# Designing a minibinder for Filifactor alocis RlmH

The target is the rRNA large subunit m3Psi methyltransferase RlmH from Filifactor alocis.

Target sequence: MIQMIVVGALKESYLREGQQYFLDEISKREDVELIELEDEKVPETASEKELTMIRQIEGQKILSKVNRLNTMIAMDIDGKSMTKDKWSNLFEQHRTQKKGMTFIIGGSVGLSDEVKQRANFRVSFSRLTFPHQLFRLMLLEQIADAIL

Starting binder: MSEEEKMLLMFVRPLAKMSYFRIKKKVAEGKQSLEEAKESAIKRAVEQVKKEFPNFDYEDLVYEKIENIEKKVLQ

Co-folded model of the target and the binder:
Amino acid sequence: MIQMIVVGALKESYLREGQQYFLDEISKREDVELIELEDEKVPETASEKELTMIRQIEGQKILSKVNRLNTMIAMDIDGKSMTKDKWSNLFEQHRTQKKGMTFIIGGSVGLSDEVKQRANFRVSFSRLTFPHQLFRLMLLEQIADAIL
Amino acid sequence: MSEEEKMLLMFVRPLAKMSYFRIKKKVAEGKQSLEEAKESAIKRAVEQVKKEFPNFDYEDLVYEKIENIEKKVLQ
Repeated sequence: MIQMIVVGALKESYLREGQQYFLDEISKREDVELIELEDEKVPETASEKELTMIRQIEGQKILSKVNRLNTMIAMDIDGKSMTKDKWSNLFEQHRTQKKGMTFIIGGSVGLSDEVKQRANFRVSFSRLTFPHQLFRLMLLEQIADAIL
Repeated sequence: MSEEEKMLLMFVRPLAKMSYFRIKKKVAEGKQSLEEAKESAIKRAVEQVKKEFPNFDYEDLVYEKIENIEKKVLQ
């Protein structure tokens, strides 16, 4: 099974249609669950302490939804750089172990330390900042491609 | 490929696949001709990428990716 836990909503119908298209493609092979969590409000002048608190609140929501039997993969710009071969090997290992996978996309403030510490893998596709809403579609396409 | 080109392809791929699905759906429903559906899908995909990368022209790249998907389906 594939679980996705994502923070924030897609604001454009075009992007929501794309999300559903890739979810439908994944569902042809495995059970898929997408859990969309509401993001916390971020003041424009938020201090580092306020940002840390927001990350922790979002992090607790994330952790409450993670299937504890699944391998937990957190999307993190500071995570391990991912290659096509490493991505394919990740899915092959989980097919042979018959374990579910939980992919996590944090909100605009990033992931809490607790989420990062609990993740089995922290993964980065680029050191560059992706547009947040397009990143979700990119990740869904990468998962769909790897399952086939 | 450069890192910028790799990042660009990671954005264009999902948009092209989505566009192909939308083209087929609209043509099958009789709402648009194939040419109209392609033009509309390319315009929408380019608008999304231009928001993030305003100094590049993606129309030819998106078009090429849609055509490559279509050729695979026809063969």

Every structure and effect on binding described here comes from computation, not experiment.

## Trial 1: F21Y

Does the binder mutation F21Y damage the interface?

Result: No, binding is predicted to hold. Phe21, on the binder's first helix, rests against target Tyr21, and tyrosine keeps that aromatic contact. The added hydroxyl brings no evident benefit, so the starting design remains the parent, the design that receives the next mutations.

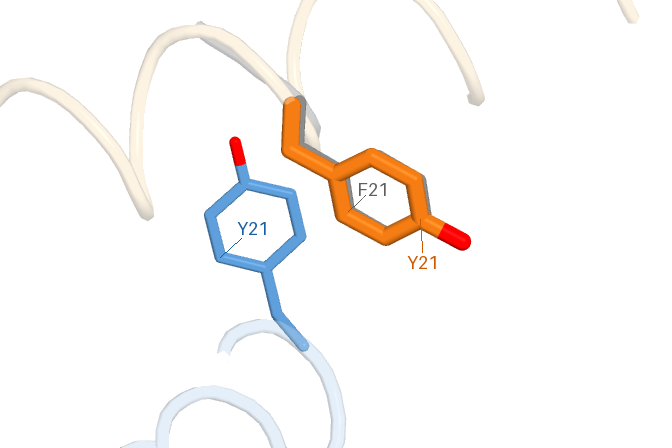
F21Y beside target Tyr21, with the old side chain gray, the new one orange and target residues blue. Dashes in these pictures mark polar contacts in a single prediction; the text goes by what most predictions agree on, which may be fewer bonds.

## Trial 2: R13F and R22Y

Does the R13F/R22Y variant gain or lose affinity compared with the parent?

Result: It is predicted to lose a great deal. In the parent's first helix, Arg13 forms salt bridges with target Glu141 and Asp145, while Arg22 pairs with target Glu17 and touches Tyr14. Neutral rings cannot replace those charge pairs, which may explain why the variant has no reliable placement. Neither mutation can be blamed alone, and both are dropped.

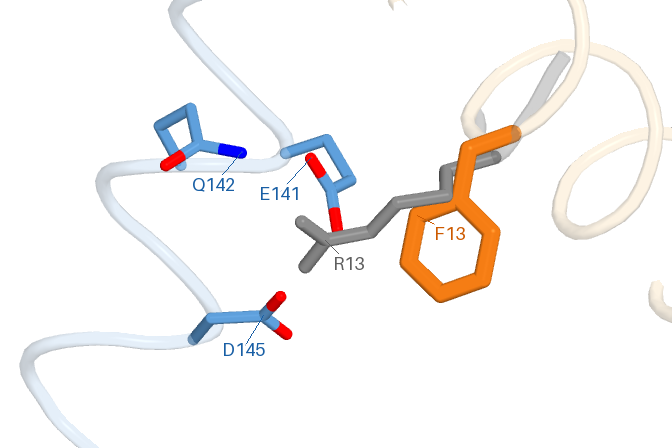
R13F with target Glu141, Gln142 and Asp145.

## Trial 3: P14K

Should P14K be considered a downgrade from the parent?

Result: Yes, a large predicted downgrade. Binder Pro14 nestles against target Phe22, Leu137 and Glu141. With lysine, the binding arrangement becomes uncertain. A long, charged side chain probably fits poorly in this close, partly hydrophobic space, even with a glutamate nearby. The parent stays.

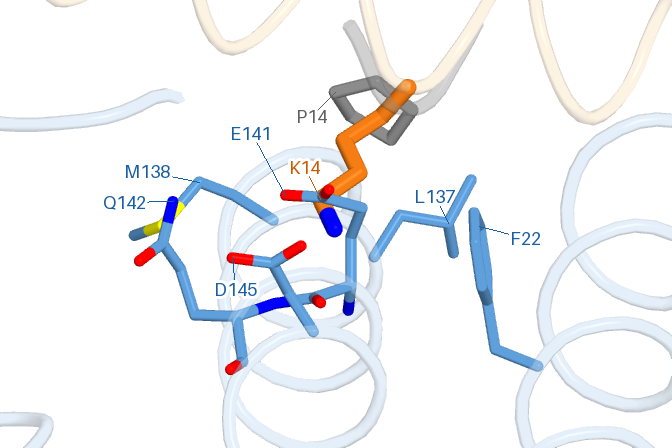
P14K, laid onto the earlier design's pose, with target Phe22, Leu137, Met138, Glu141, Gln142 and Asp145.

## Trial 4: R13Y, K17H and R44M

True or false: together, R13Y, K17H and R44M weaken the binder?

Result: True, predicted binding is far weaker. In the parent, Arg13 and Lys17 both pair with target Glu141, Lys17 also touches Phe22, and Arg44 on the second helix meets target Tyr14. The variant cannot be placed with confidence. Removing both positive charges facing Glu141 is a plausible cause, though the mutations are not separated. None is kept.

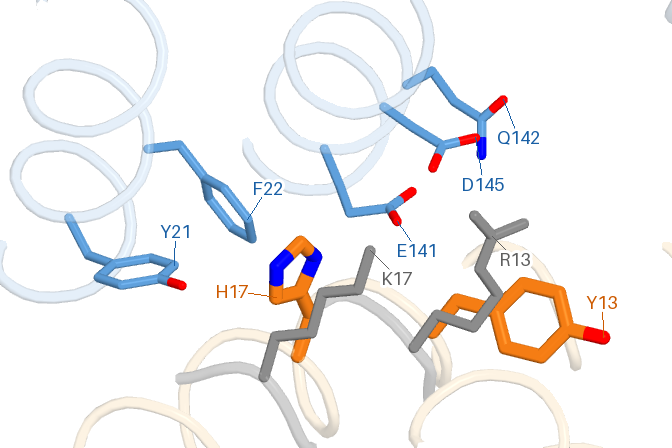
K17H and R13Y with target Tyr21, Phe22, Glu141, Gln142 and Asp145.

## Trial 5: R44S

Is the R44S variant a stronger or weaker binder than the parent?

Result: Neither, it is modelled as about on par. Serine still touches target Tyr14, although binder Pro14 loses contact with target Leu137. Arginine's length and charge seem dispensable here, but with no gain the parent stands.

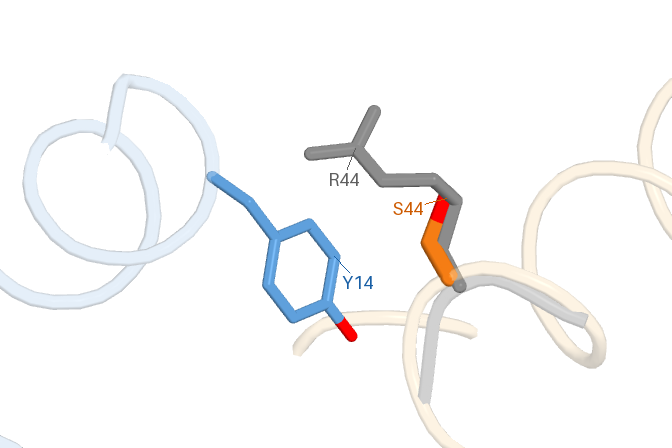
R44S next to target Tyr14.

## Trial 6: M18G, F21K and E52I

Do M18G, F21K and E52I together damage the interface?

Result: Yes, binding likely suffers severely, and no dependable model of the complex emerges. The parent's Met18 reaches target Tyr14, Gly18, Phe22 and Leu137, its Phe21 meets Tyr21, and its Glu52 meets Pro131. Glycine removes a well-connected hydrophobic side chain and tends to destabilize helices, making M18G a suspect, but the other mutations may contribute. All are discarded.

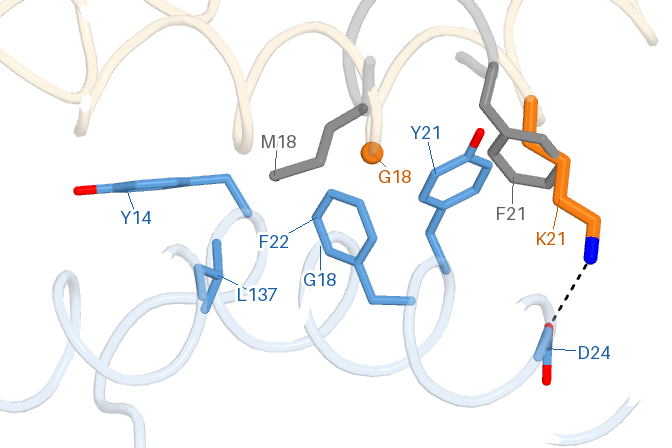
M18G and F21K with target Tyr14, Gly18, Tyr21, Phe22, Asp24 and Leu137.

## Trial 7: E52D

Does E52D gain or lose affinity relative to the parent?

Result: It gains predicted affinity. At this position on the binder's second helix, glutamate and aspartate both touch target Pro131, so the contacts do not explain the gain. The shorter side chain may simply fit better beside that loop. This variant becomes the parent.

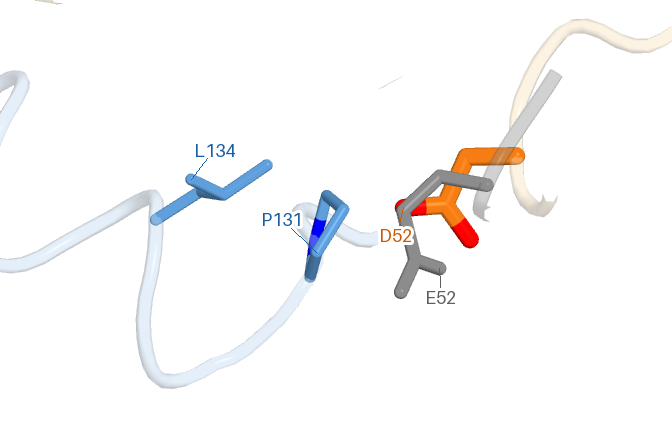
E52D with target Pro131 and Leu134.

## Trial 8: P14A, F21H and V73K

Is the P14A/F21H/V73K variant a downgrade from the parent?

Result: No, a predicted upgrade. Binder Ala14 keeps target Phe22 and Glu141 but lets go of Leu137, His21 maintains the contact with target Tyr21, and position 73 on the third helix has no lasting target contact either way.

Elsewhere, binder Met7 trades target Leu128 for Ser126 and Met138, and Glu3 picks up Leu128. Binder Phe11 loses Pro131 and Gln48 loses Leu15. Alanine stays small while restoring the backbone hydrogen bond that proline denies a helix, which may help, though no single mutation can be credited. All three carry forward.

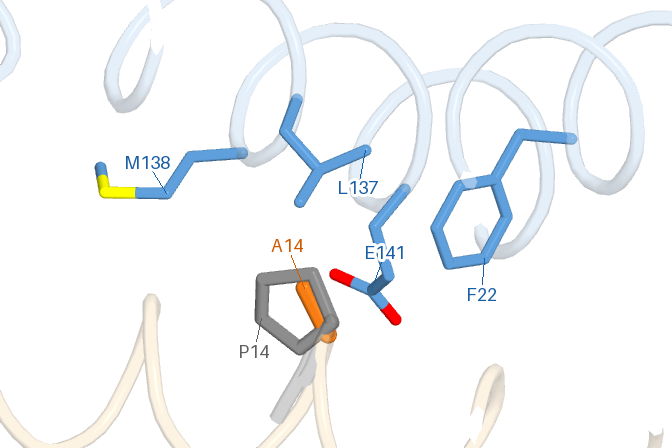
P14A with target Phe22, Leu137, Met138 and Glu141.

## Trial 9: E4D, R13H and H21M

True or false: combining E4D, R13H and H21M weakens the binder?

Result: True, by a wide computed margin. Binder Glu4 only grazes target Leu128, whereas Asp4 rests on it and hydrogen-bonds to Ser126. Met21 still meets target Tyr21. But His13, shorter than arginine and mostly neutral, gives up both salt bridges and merely brushes target Glu141.

That loss is the likeliest cause, although the binder's Glu3, Leu15 and Arg44 also lose contacts, with target Leu128, Tyr14 and Glu12 respectively. The parent is unchanged.

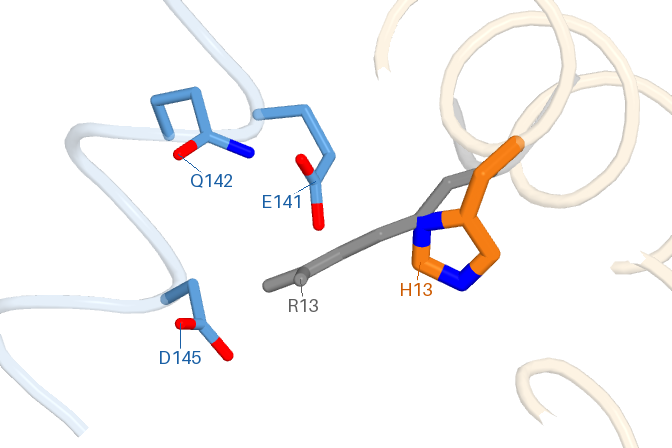
R13H with target Glu141, Gln142 and Asp145.

## Trial 10: M18V

Is M18V stronger or weaker than the parent?

Result: Weaker, according to the prediction. Binder Val18 retains target Gly18 and Phe22 but misses Tyr14 and Leu137, probably because it lacks methionine's flexible reach. Binder Ala14 picks up Leu137, while Arg44 loses its salt bridge to target Glu12 and Arg13 sits less closely against Asp145. Methionine stays.

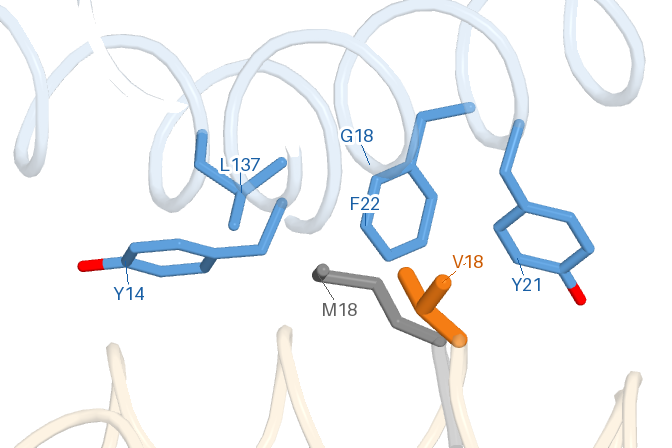
M18V with target Tyr14, Gly18, Tyr21, Phe22 and Leu137.

## Trial 11: R22M

Does R22M harm the interface?

Result: No, binding likely holds. Methionine forfeits the salt bridge to target Glu17 but lies against both Glu17 and Tyr14. Binder Ser19 gains a hydrogen bond to Tyr14 and Gln48 regains Leu15, while Met7 loses Met138 and Arg13 eases away from Asp145. The changes appear to balance, and the parent is retained.

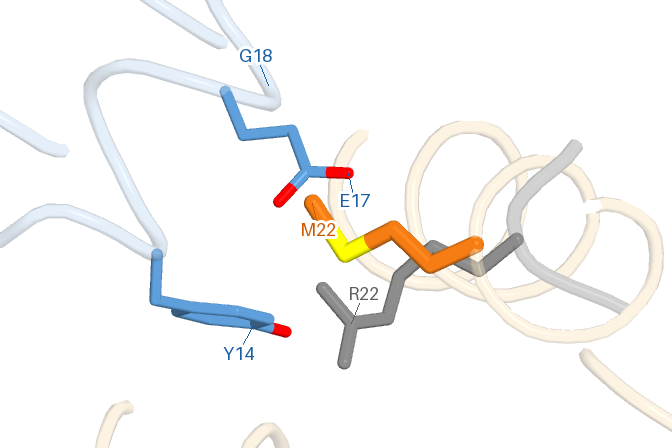
R22M with target Tyr14, Glu17 and Gly18.

## Trial 12: R22L

Does R22L gain or lose affinity against the parent?

Result: Neither, predicted affinity is conserved. Leucine also exchanges the salt bridge for nonpolar contact with target Tyr14 and Glu17. Binder Gln48 gains Leu15 and Leu134, while Met7 and Arg13 slip as they did with methionine. In this parent, a hydrophobic side chain seems able to substitute for the charge pair without bettering it. Arg22 remains.

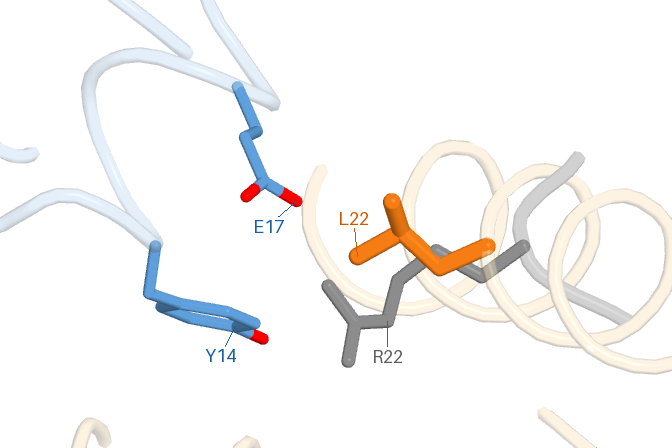
R22L with target Tyr14 and Glu17.

## Trial 13: Q48R and N68E

Should the Q48R/N68E variant count as a downgrade?

Result: No, it is a predicted upgrade. On the binder's second helix, Gln48 touches only target Tyr14. Arg48 keeps that contact and adds a salt bridge to Glu12 in a target loop, as binder Arg44 gives up its own. Position 68, on the third helix, stays clear of the target.

Arg48 may be the better-placed partner for Glu12, though an indirect effect of N68E cannot be excluded. Both mutations enter the parent.

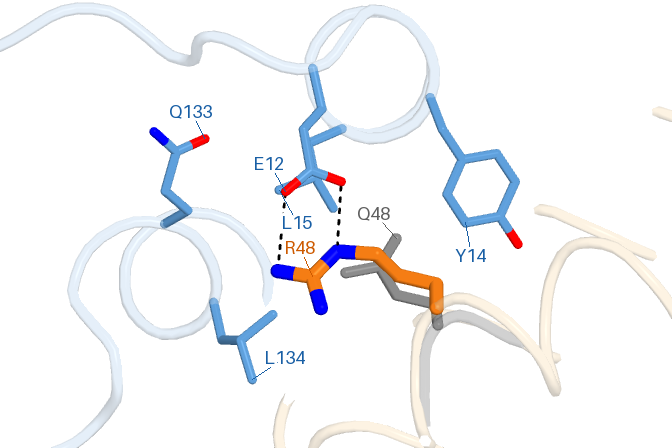
Q48R with target Glu12, Tyr14, Leu15, Gln133 and Leu134.

## Trial 14: R22M

True or false: R22M weakens this new parent?

Result: False, predicted binding barely shifts. Binder Arg22 now contributes only its salt bridge to target Glu17, which methionine replaces with contacts to Tyr14 and Glu17. Binder Glu4 gains target Leu128 and Arg48 gains Leu134. The trade again looks even, and the mutation is not adopted.

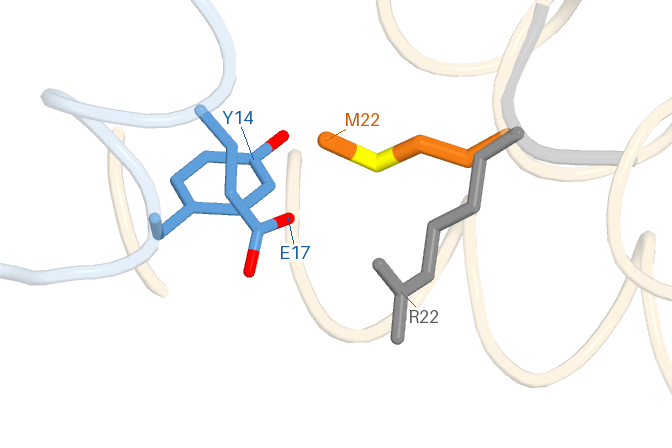
R22M beside target Tyr14 and Glu17.

## Trial 15: I23V

Is I23V a stronger or weaker binder than the parent?

Result: Stronger, in the prediction. Neither isoleucine nor valine at this first-helix position makes a persistent target contact, so the contacts offer no explanation. Trimming one carbon might alter how the binder's own helices settle together. This variant is the new parent.

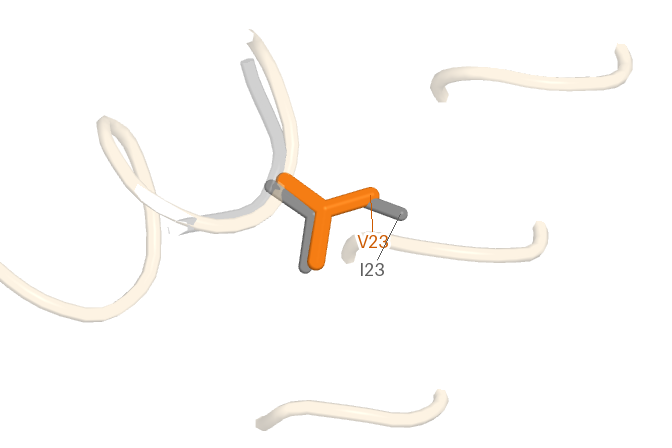
I23V, with no target residue close enough to be drawn.

## Trial 16: R22M

With Val23 in place, does R22M damage the interface?

Result: Yes, binding likely suffers greatly. Methionine makes the same local trade as before, replacing the salt bridge with contacts to target Tyr14 and Glu17. This time, however, binder Arg48 loses target Leu15 and binder Phe53 loses Leu134.

The salt bridge alone cannot explain this, since its loss was tolerated earlier. Only I23V distinguishes this variant from that of trial 14, suggesting that the effect at position 22 depends on its neighbor. Arg22 is kept.

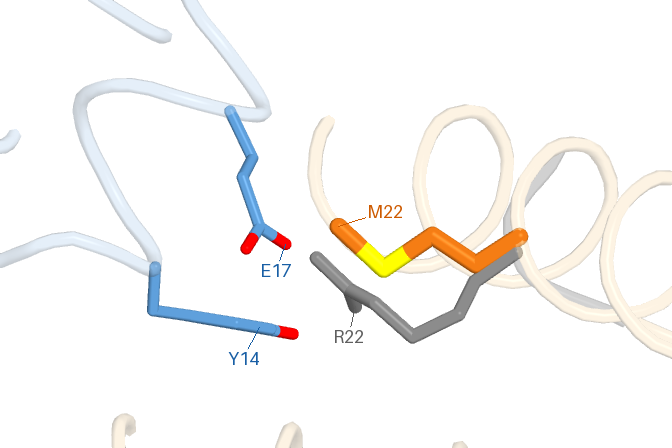
R22M alongside target Tyr14 and Glu17.

## Trial 17: M7L, M18V and K65R

Does the M7L/M18V/K65R variant gain or lose affinity compared with the parent?

Result: It loses much of its predicted affinity. Binder Met7 spans target Phe125, Ser126, Phe130, Phe135 and Met138, whereas branched Leu7 keeps just Ser126 and Phe130 and adds Leu128. Val18 loses target Leu137, and position 65 makes no steady contact before or after.

Binder Ser19 gains a hydrogen bond to Tyr14, and Arg48 gains Leu134 as Phe53 loses it. Poorer hydrophobic filling at either methionine site could be responsible. The parent stands.

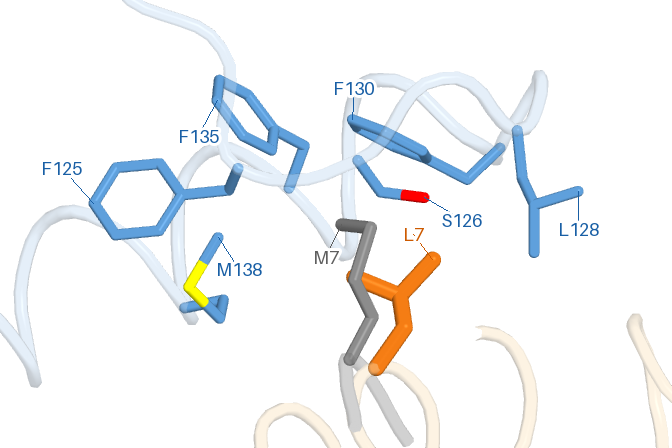
M7L with target Phe125, Ser126, Leu128, Phe130, Phe135 and Met138.

## Trial 18: M18V

Is M18V alone a downgrade from this parent?

Result: Yes, a large predicted downgrade. Valine again reaches only target Gly18 and Phe22, and binder Phe11 loses Met138. Leu137 goes untouched by position 18 in every valine variant, suggesting that length matters here. Because M18V suffices for a large loss, trial 17 cannot establish that M7L is harmful. The mutation is dropped.

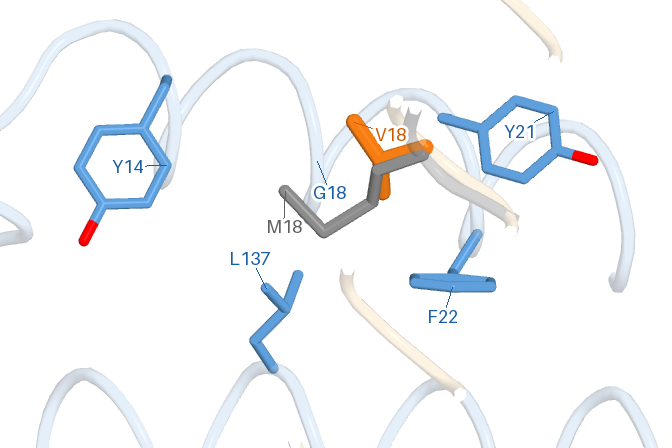
M18V among target Tyr14, Gly18, Tyr21, Phe22 and Leu137.

## What does this target want from a binder?

The best design comes from trial 15 and carries P14A, F21H, I23V, Q48R, E52D, N68E and V73K. It is predicted to bind far better than the start, with a confidently modelled interface.

Final binder: MSEEEKMLLMFVRALAKMSYHRVKKKVAEGKQSLEEAKESAIKRAVERVKKDFPNFDYEDLVYEKIEEIEKKKLQ

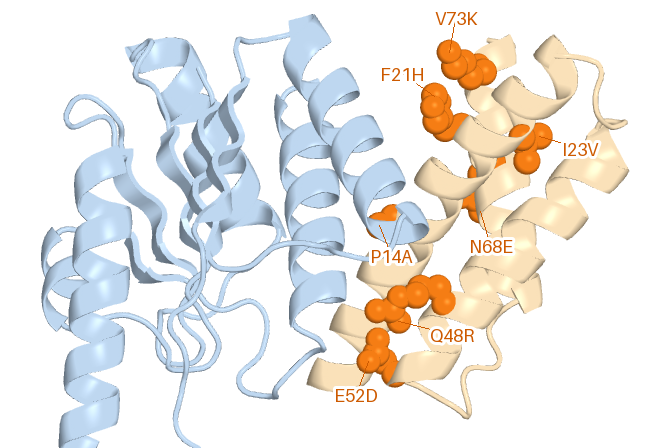
The final complex, with the target pale blue, the binder pale orange and side chains that differ from the start as orange spheres.

The predictions favor a hydrophobic face along the binder's first helix. Met7, Met10 and Phe11 together cover target Phe125, Phe130, Leu134, Phe135, Leu137 and Met138, with binder Asp52 and Phe53 adjoining at Pro131 and Leu134. Position 18 favors methionine's long, flexible side chain, reaching from target Tyr14 to Leu137. Position 14 appears to need something small, and position 21 accepts phenylalanine, tyrosine or histidine against target Tyr21.

Around this face, the predictions favor long, positive side chains: binder Arg13 and Lys17 for target Glu141 and Asp145, Arg22 for Glu17, and Arg48 and Lys51 for Glu12. Every variant replacing Arg13 fares far worse, though each carries other mutations too. Aspartate is preferred over glutamate at binder position 52, and valine over isoleucine at 23, for reasons the contacts do not reveal.

The computed outcomes argue against lysine at position 14, valine at 18 and stripping the positive charges that face target Glu141. They also warn against assuming that a harmless swap stays harmless, since methionine at 22 becomes costly once Val23 sits beside it.